# Mutating a minibinder against a nuclear transport factor 2 family protein

The target was a nuclear transport factor 2 family protein, or possibly one domain of it, and the binder was a 69-residue miniprotein.

Target sequence: MVASGQENLETVLIDFLGALRRADQEAMRAVLDPDVTWQGLREGWVCHGPDEVIDTLQQGLEQRRDVSALEFIRAGDRVVMGVRGPALDHIDGEPLGGQIFNVFTLRNGRIIRIEDHRLQAEALQSAGVEGDPGWR

Starting binder: MELNIKKNEEEEKNVKEFIEKYKKKVSPPNLKLMIHAMLAFGFKGPDLEVSDKGNVLRLMTTEEAKKRQ

Structure prediction before any mutation:
């Protein structure tokens, strides 16, 4: 079964990020593949499995306060999320310049991979998206 | 449109105002996504700028939209 880009965005935004907002770990776990991985901005920042992903996201909630811009790009089995805000000047001492890009890869209605990128171009390349959507 | 907005009367007011502003400009499926994004990321106030073009969905504060010239 192949989910549409719209369905995949609903899974990420409504099912997963909505559960994060509610602090509903069981609902978050239901959206994550048992073997999910999350590659952070540094080589050694890797989560394996749903519990590590959930713990990391809950620790990072303060970094998503005061968001000033949000972008979602539907790209087949990928969803690209761009987030801008003053709390994103740094993450754990890593300078970001006020924004971060996440690439979610989905299979069978579940998130199997999350990638963090500092640059939109890197996230778009990873997601197979061509062109310049105009994020600045 | 059915939403699980149960915690905050201010959030309910913001959502109703957002719906009234954009219900004729944004398709119902995308409006639902934008409302969920607004709630998940804590956007405040009714003065958001949104764009729904092709595969791209954007939300930003009015202050941020002014910076984008």
């Amino acid at each position: 079964m192949v989910a549409s880009g719209q369905e995949n965005l609903e899974t990420v935004l409504i099912d997963f990020l909505g559960a994060l907002r509610r602090a509903d770990q069981e609902a978050m776990r239901a959206v994550l593949d048992p073997d999910v991985t999350w590659q952070g901005l540094r080589e050694g920042w890797v989560c394996h499995g749903p519990d590590e992903v959930i713990d990391t996201l809950q620790q990072g909630l303060e970094q998503r306060r005061d968001v000033s811009a949000l972008e979602f790009i539907r790209a087949g089995d990928r969803v690209v999320m761009g987030v801008r805000g003053p709390a994103l000047d740094h993450i754990d001492g890593e300078p970001l310049g006020g924004q971060i890009f996440n690439v979610f890869t989905l299979r069978n209605g579940r998130i199997i991979r999350i990638e963090d990128h500092r640059l939109q171009a890197e996230a778009l390349q990873s997601a197979g998206v061509e062109g310049d959507p105009g994020w600045r | 449109m059915e939403l699980n907005i149960k915690k905050n009367e201010e959030e309910e007011k913001n959502v109703k105002e957002f719906i009234e502003k954009y219900k004729k400009k944004v398709s119902p499926p995308n409006l639902k996504l934008m409302i969920h994004a607004m709630l998940a990321f804590g956007f405040k106030g009714p003065d958001l700028e949104v764009s729904d073009k092709g595969n791209v969905l954007r939300l930003m504060t009015t202050e941020e939209a002014k910076k984008r010239q």

The site combined a hydrophobic helical face (target L9, L13, I14 and L17) with an exposed strand edge (S68 to R74). The binder laid its second helix against the former and paired its second strand with the latter.

All structures and binding outcomes here were predicted by modeling, and none was measured. Each trial mutated the best design so far, called the parent.

## Trial 1: L33->K and R58->F

L33->K in the binder's second helix and R58->F in its second strand together lowered computed binding. Lysine kept leucine's contacts with target L9, E10 and L13 but lost I14. Phenylalanine lay against target E71, G134 and W135, giving up a salt bridge to E71 and a hydrogen bond to the P133 backbone. Either charge change could have been costly.

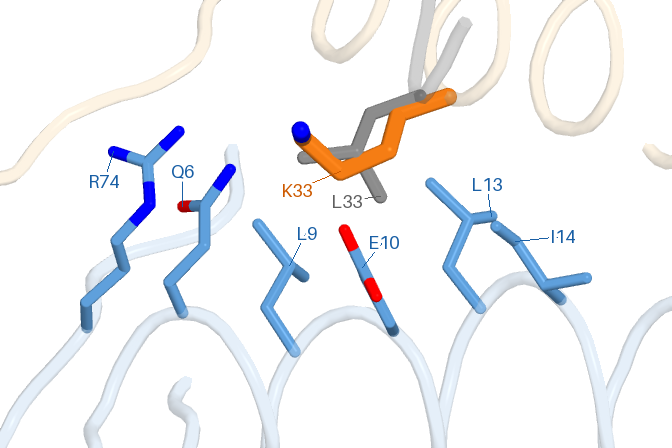
L33->K near target L9, E10, L13 and I14, with the old side chain gray, the new one orange and target residues blue. Each close-up shows one of several predicted models, with close polar atoms joined by dashes; the text counts only contacts that most of the models share.

## Trial 2: E11->Q and L59->F

Combining E11->Q in the first helix with L59->F in the second strand underperformed in silico. The salt bridge to target R21 became a neutral hydrogen bond. Binder F59 preserved the backbone pairing with target L70 and added packing there. Lost charge attraction or extra bulk may have been responsible.

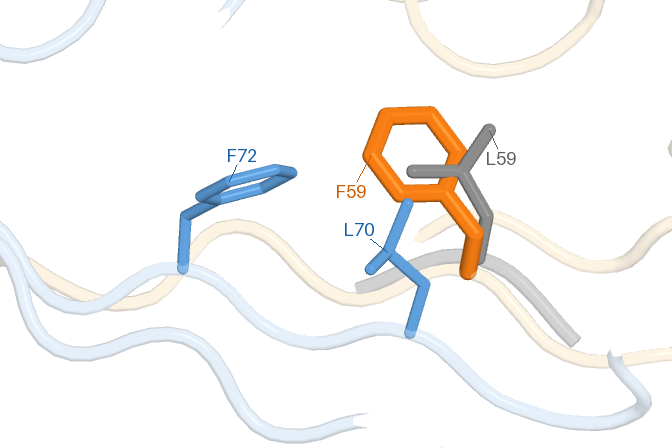
L59->F beside target L70 and F72.

## Trial 3: F43->M

F43->M, in the loop after the second helix, was predicted to be helpful and gave the new parent. Phenylalanine had touched target V67 through L70, whereas methionine met only V67 and L70. However, binder A37 now reached target F72, and binder F41 reached V83. The flexible side chain may have let its neighbors settle more closely.

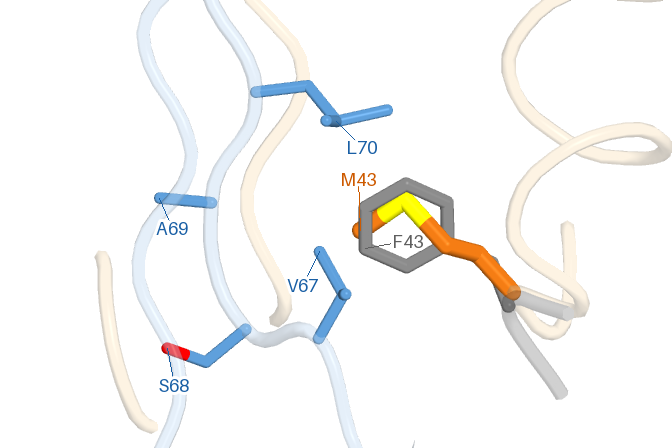
F43->M beside target V67, S68, A69 and L70.

## Trial 4: A37->L

With A37->L in the second helix, computed binding fell sharply. Leucine retained alanine's contacts with target L13 and F72 and added L70, but binder F41 lost target V83. The space probably suited only a small side chain, so an extra contact could mean crowding.

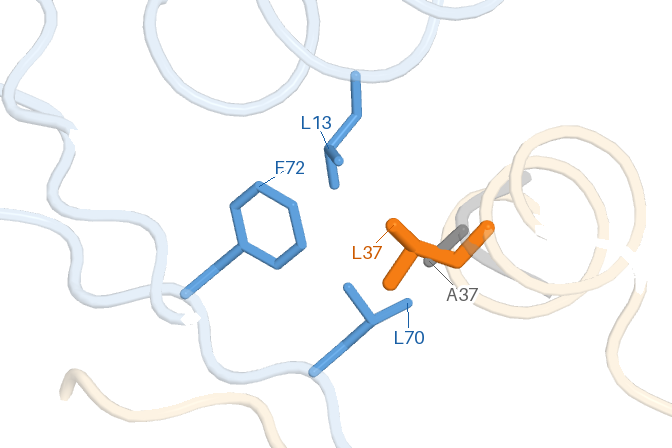
A37->L among target L13, L70 and F72.

## Trial 5: F41->M

F41->M, also in the second helix, was inferior by the score. Methionine still touched target R64, V67, L70 and V83 but no longer L17 or M81, and binder A37 lost target F72. The broad aromatic ring apparently filled this largely hydrophobic pocket better.

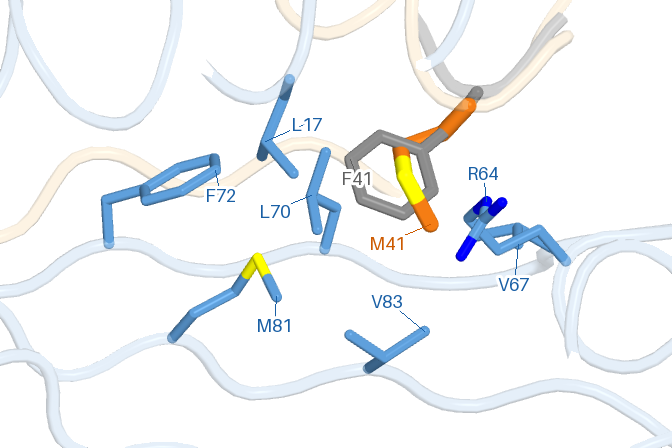
F41->M among target L17, R64, V67, L70, M81 and V83.

## Trial 6: N30->W and L39->Y

The second-helix pair N30->W and L39->Y made binding far less likely, by the model. Tryptophan replaced a hydrogen bond to target R74 with packing against L9 and R74, while tyrosine kept the backbone hydrogen bond to R21. Binder A37 lost target F72, hinting that added bulk shifted the helix, though neither mutation was tested alone.

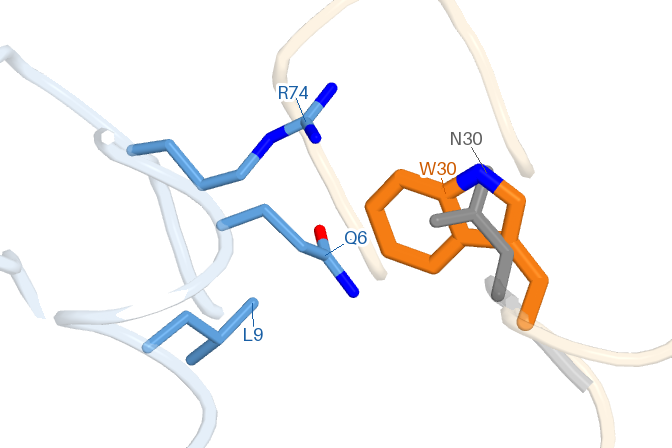
N30->W near target Q6, L9 and R74.

## Trial 7: M43->D

The loop mutation M43->D was predicted to be harmful. Aspartate made no lasting contact where methionine had touched target V67 and L70. Binder F41 also lost target L17 while picking up S68 and A69. A short, charged side chain seemed poorly suited to this nonpolar patch.

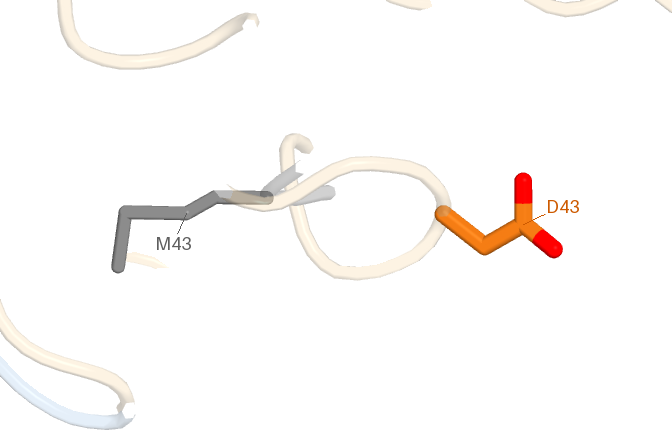
M43->D, with the old binder overlaid on the new pose and no target residue near enough to draw.

## Trial 8: L39->K and L57->Y

Computed binding went down with L39->K in the second helix and L57->Y in the second strand. Both kept their backbone hydrogen bonds, to target R21 and F72 respectively. Tyrosine leaned on target L9 instead of R74, which also lost its hydrogen bond to binder N30 and its packing with binder N55. Loosening around R74, or a positive lysine near R21, could explain the decline.

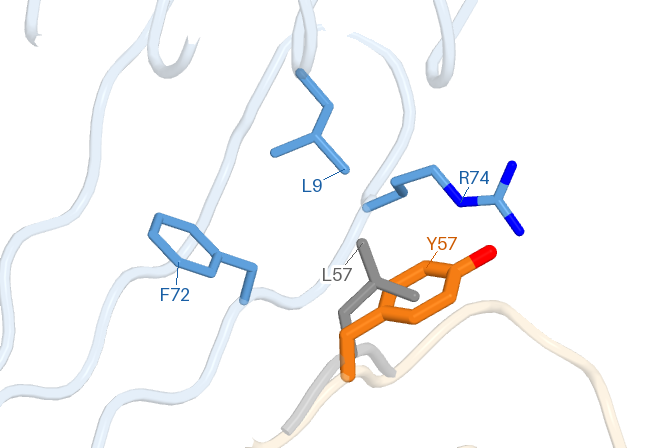
L57->Y near target L9, F72 and R74.

## Trial 9: K32->R

K32->R in the second helix was predicted to be harmless but no better, so the parent stayed. Lysine had only grazed target I14, while arginine formed a salt bridge with E10. Exposed ion pairs often contribute little because water competes for both charges.

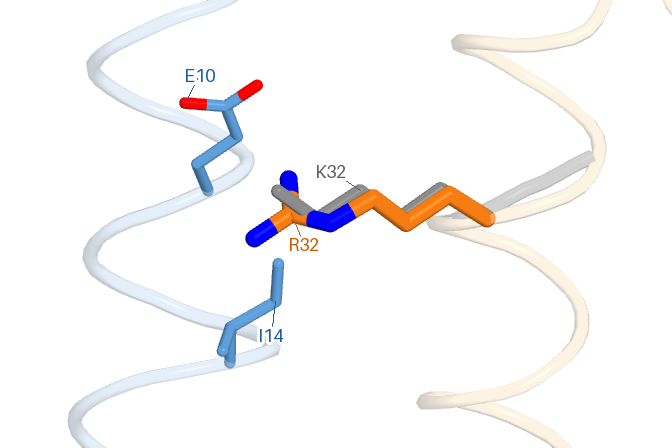
K32->R near target E10 and I14.

## Trial 10: F41->P

F41->P underperformed the parent in silico. Proline abandoned the ring's pocket around target L17, L70 and M81 and touched L20 and R21 instead. Binder G42 gained backbone hydrogen bonds to target D66 and V67, but binder N30 and G54 lost theirs to R74. Proline probably reshaped the helix end as well as vacating the pocket.

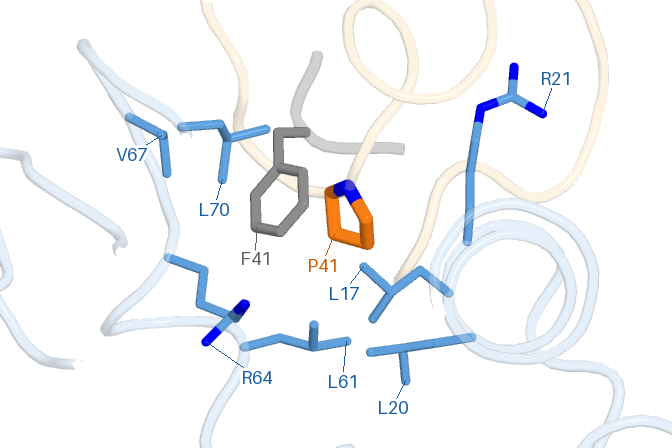
F41->P with target L17, L20, R21, R64, V67 and L70.

## Trial 11: V56->T and R68->Q

V56->T in the second strand and R68->Q in the third helix outperformed the parent in silico, and both were carried forward. Threonine kept valine's contact with target I73 and exchanged E71 for D132, which also gained a salt bridge from binder R58. Glutamine removed a positive charge near target R84, rested against R136, and hydrogen-bonded to that residue's backbone instead of W135's. Reduced repulsion and a more polar neighbor for D132 were both plausible benefits.

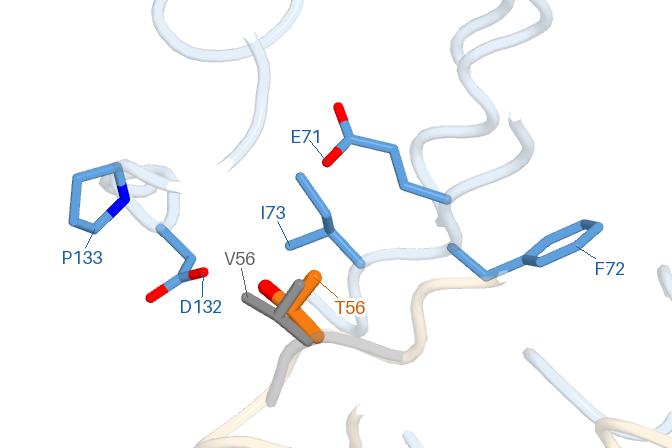
V56->T near target E71, I73 and D132.

## Trial 12: K16->E

K16->E in the first helix left computed binding about level and was not retained. Neither side chain held a contact with the target, which likely explains why the charge reversal mattered so little.

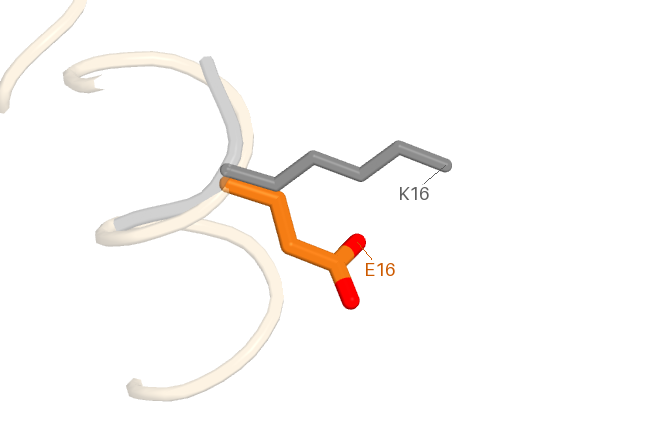
K16->E, with no target residue close enough to show.

## Trial 13: P46->A

The loop mutation P46->A was roughly neutral by the score, leaving the parent in place. Neither residue engaged the target consistently. Elsewhere, binder L39 took over from binder K6 in making a backbone hydrogen bond to target R21.

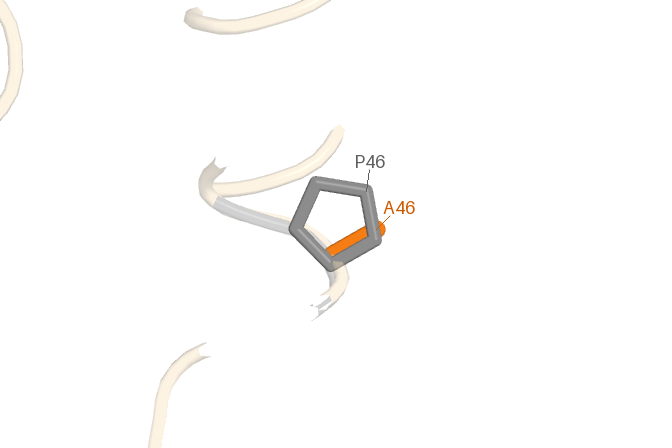
P46->A, too far from the target for any of its residues to appear.

## Trial 14: T56->A

By the model, T56->A in the second strand was less likely to bind. Threonine had nestled against target I73 and D132, whereas alanine only brushed F72, I73 and R74. It was probably too short to cover this surface.

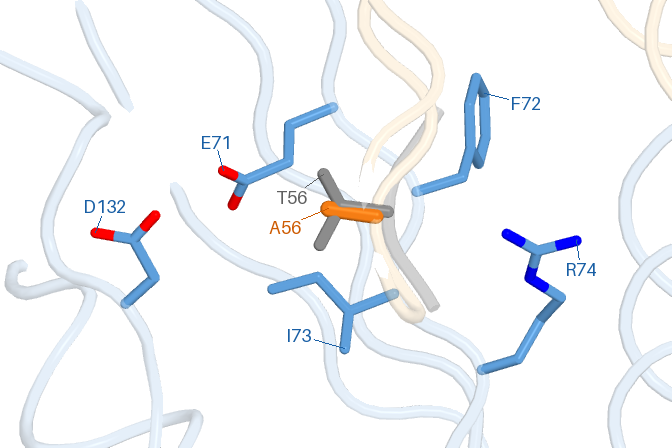
T56->A near target F72, I73, R74 and D132.

## Trial 15: L59->Y

L59->Y in the second strand was predicted to be very harmful. Tyrosine kept the backbone pairing and packing with target L70 and also reached F72. Meanwhile, binder A37 lost target F72 and binder N30 lost its hydrogen bond to R74. The ring may have crowded the neighboring helix, consistent with the decline in the pair containing L59->F.

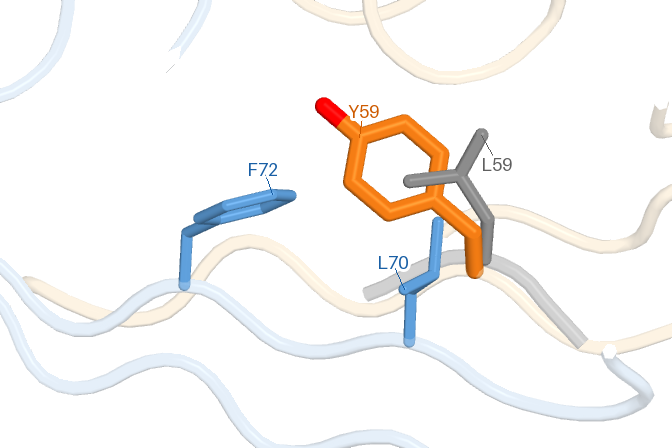
L59->Y beside target L70 and F72.

## Trial 16: F41->I and E64->T

F41->I in the second helix plus E64->T in the third proved far inferior by the score. Of the ring's pocket contacts, isoleucine kept only target V67 and L70. Threonine lost glutamate's hydrogen bond to target S68 and salt bridge to R84. Both losses may have counted, but their shares could not be separated.

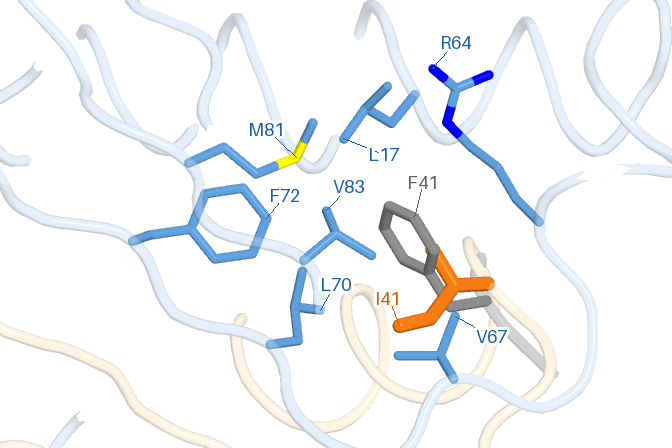
F41->I among target L17, R64, V67, L70, M81 and V83.

## The resulting design

The best design came from trial 11 and carried F43->M, V56->T and R68->Q. It far outperformed the starting binder in silico, and its interface was predicted with confidence.

Final binder: MELNIKKNEEEEKNVKEFIEKYKKKVSPPNLKLMIHAMLAFGMKGPDLEVSDKGNTLRLMTTEEAKKQQ

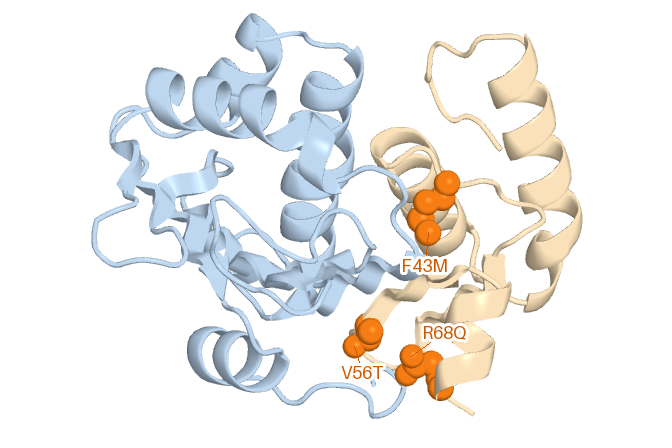
The final complex, with the target pale blue, the binder pale orange and side chains changed from the start as orange spheres.

## What this target wants

The predictions favored a closely fitted hydrophobic center: binder F41 in the pocket lined by target L17, V67, L70, M81 and V83, a small A37 against L13 and F72, and a flexible, nonpolar M43 beside V67 and L70. Alongside it, binder N55, L57, L59 and T61 paired with the target's strand backbone, with leucine preferred over aromatic rings at 59 and threonine over alanine at 56.

Evidence for the surrounding positions came from paired mutations and was less certain. It favored keeping binder L33 on the target helix, N30 near R74, and the salt bridges from binder E11, R58 and E64 to target R21, E71 and R84, respectively. It also favored neutral glutamine at binder 68, near the target's arginines.

The modeled results argued against added bulk at binder 37 or 59, aspartate at 43, and loss of the ring at 41.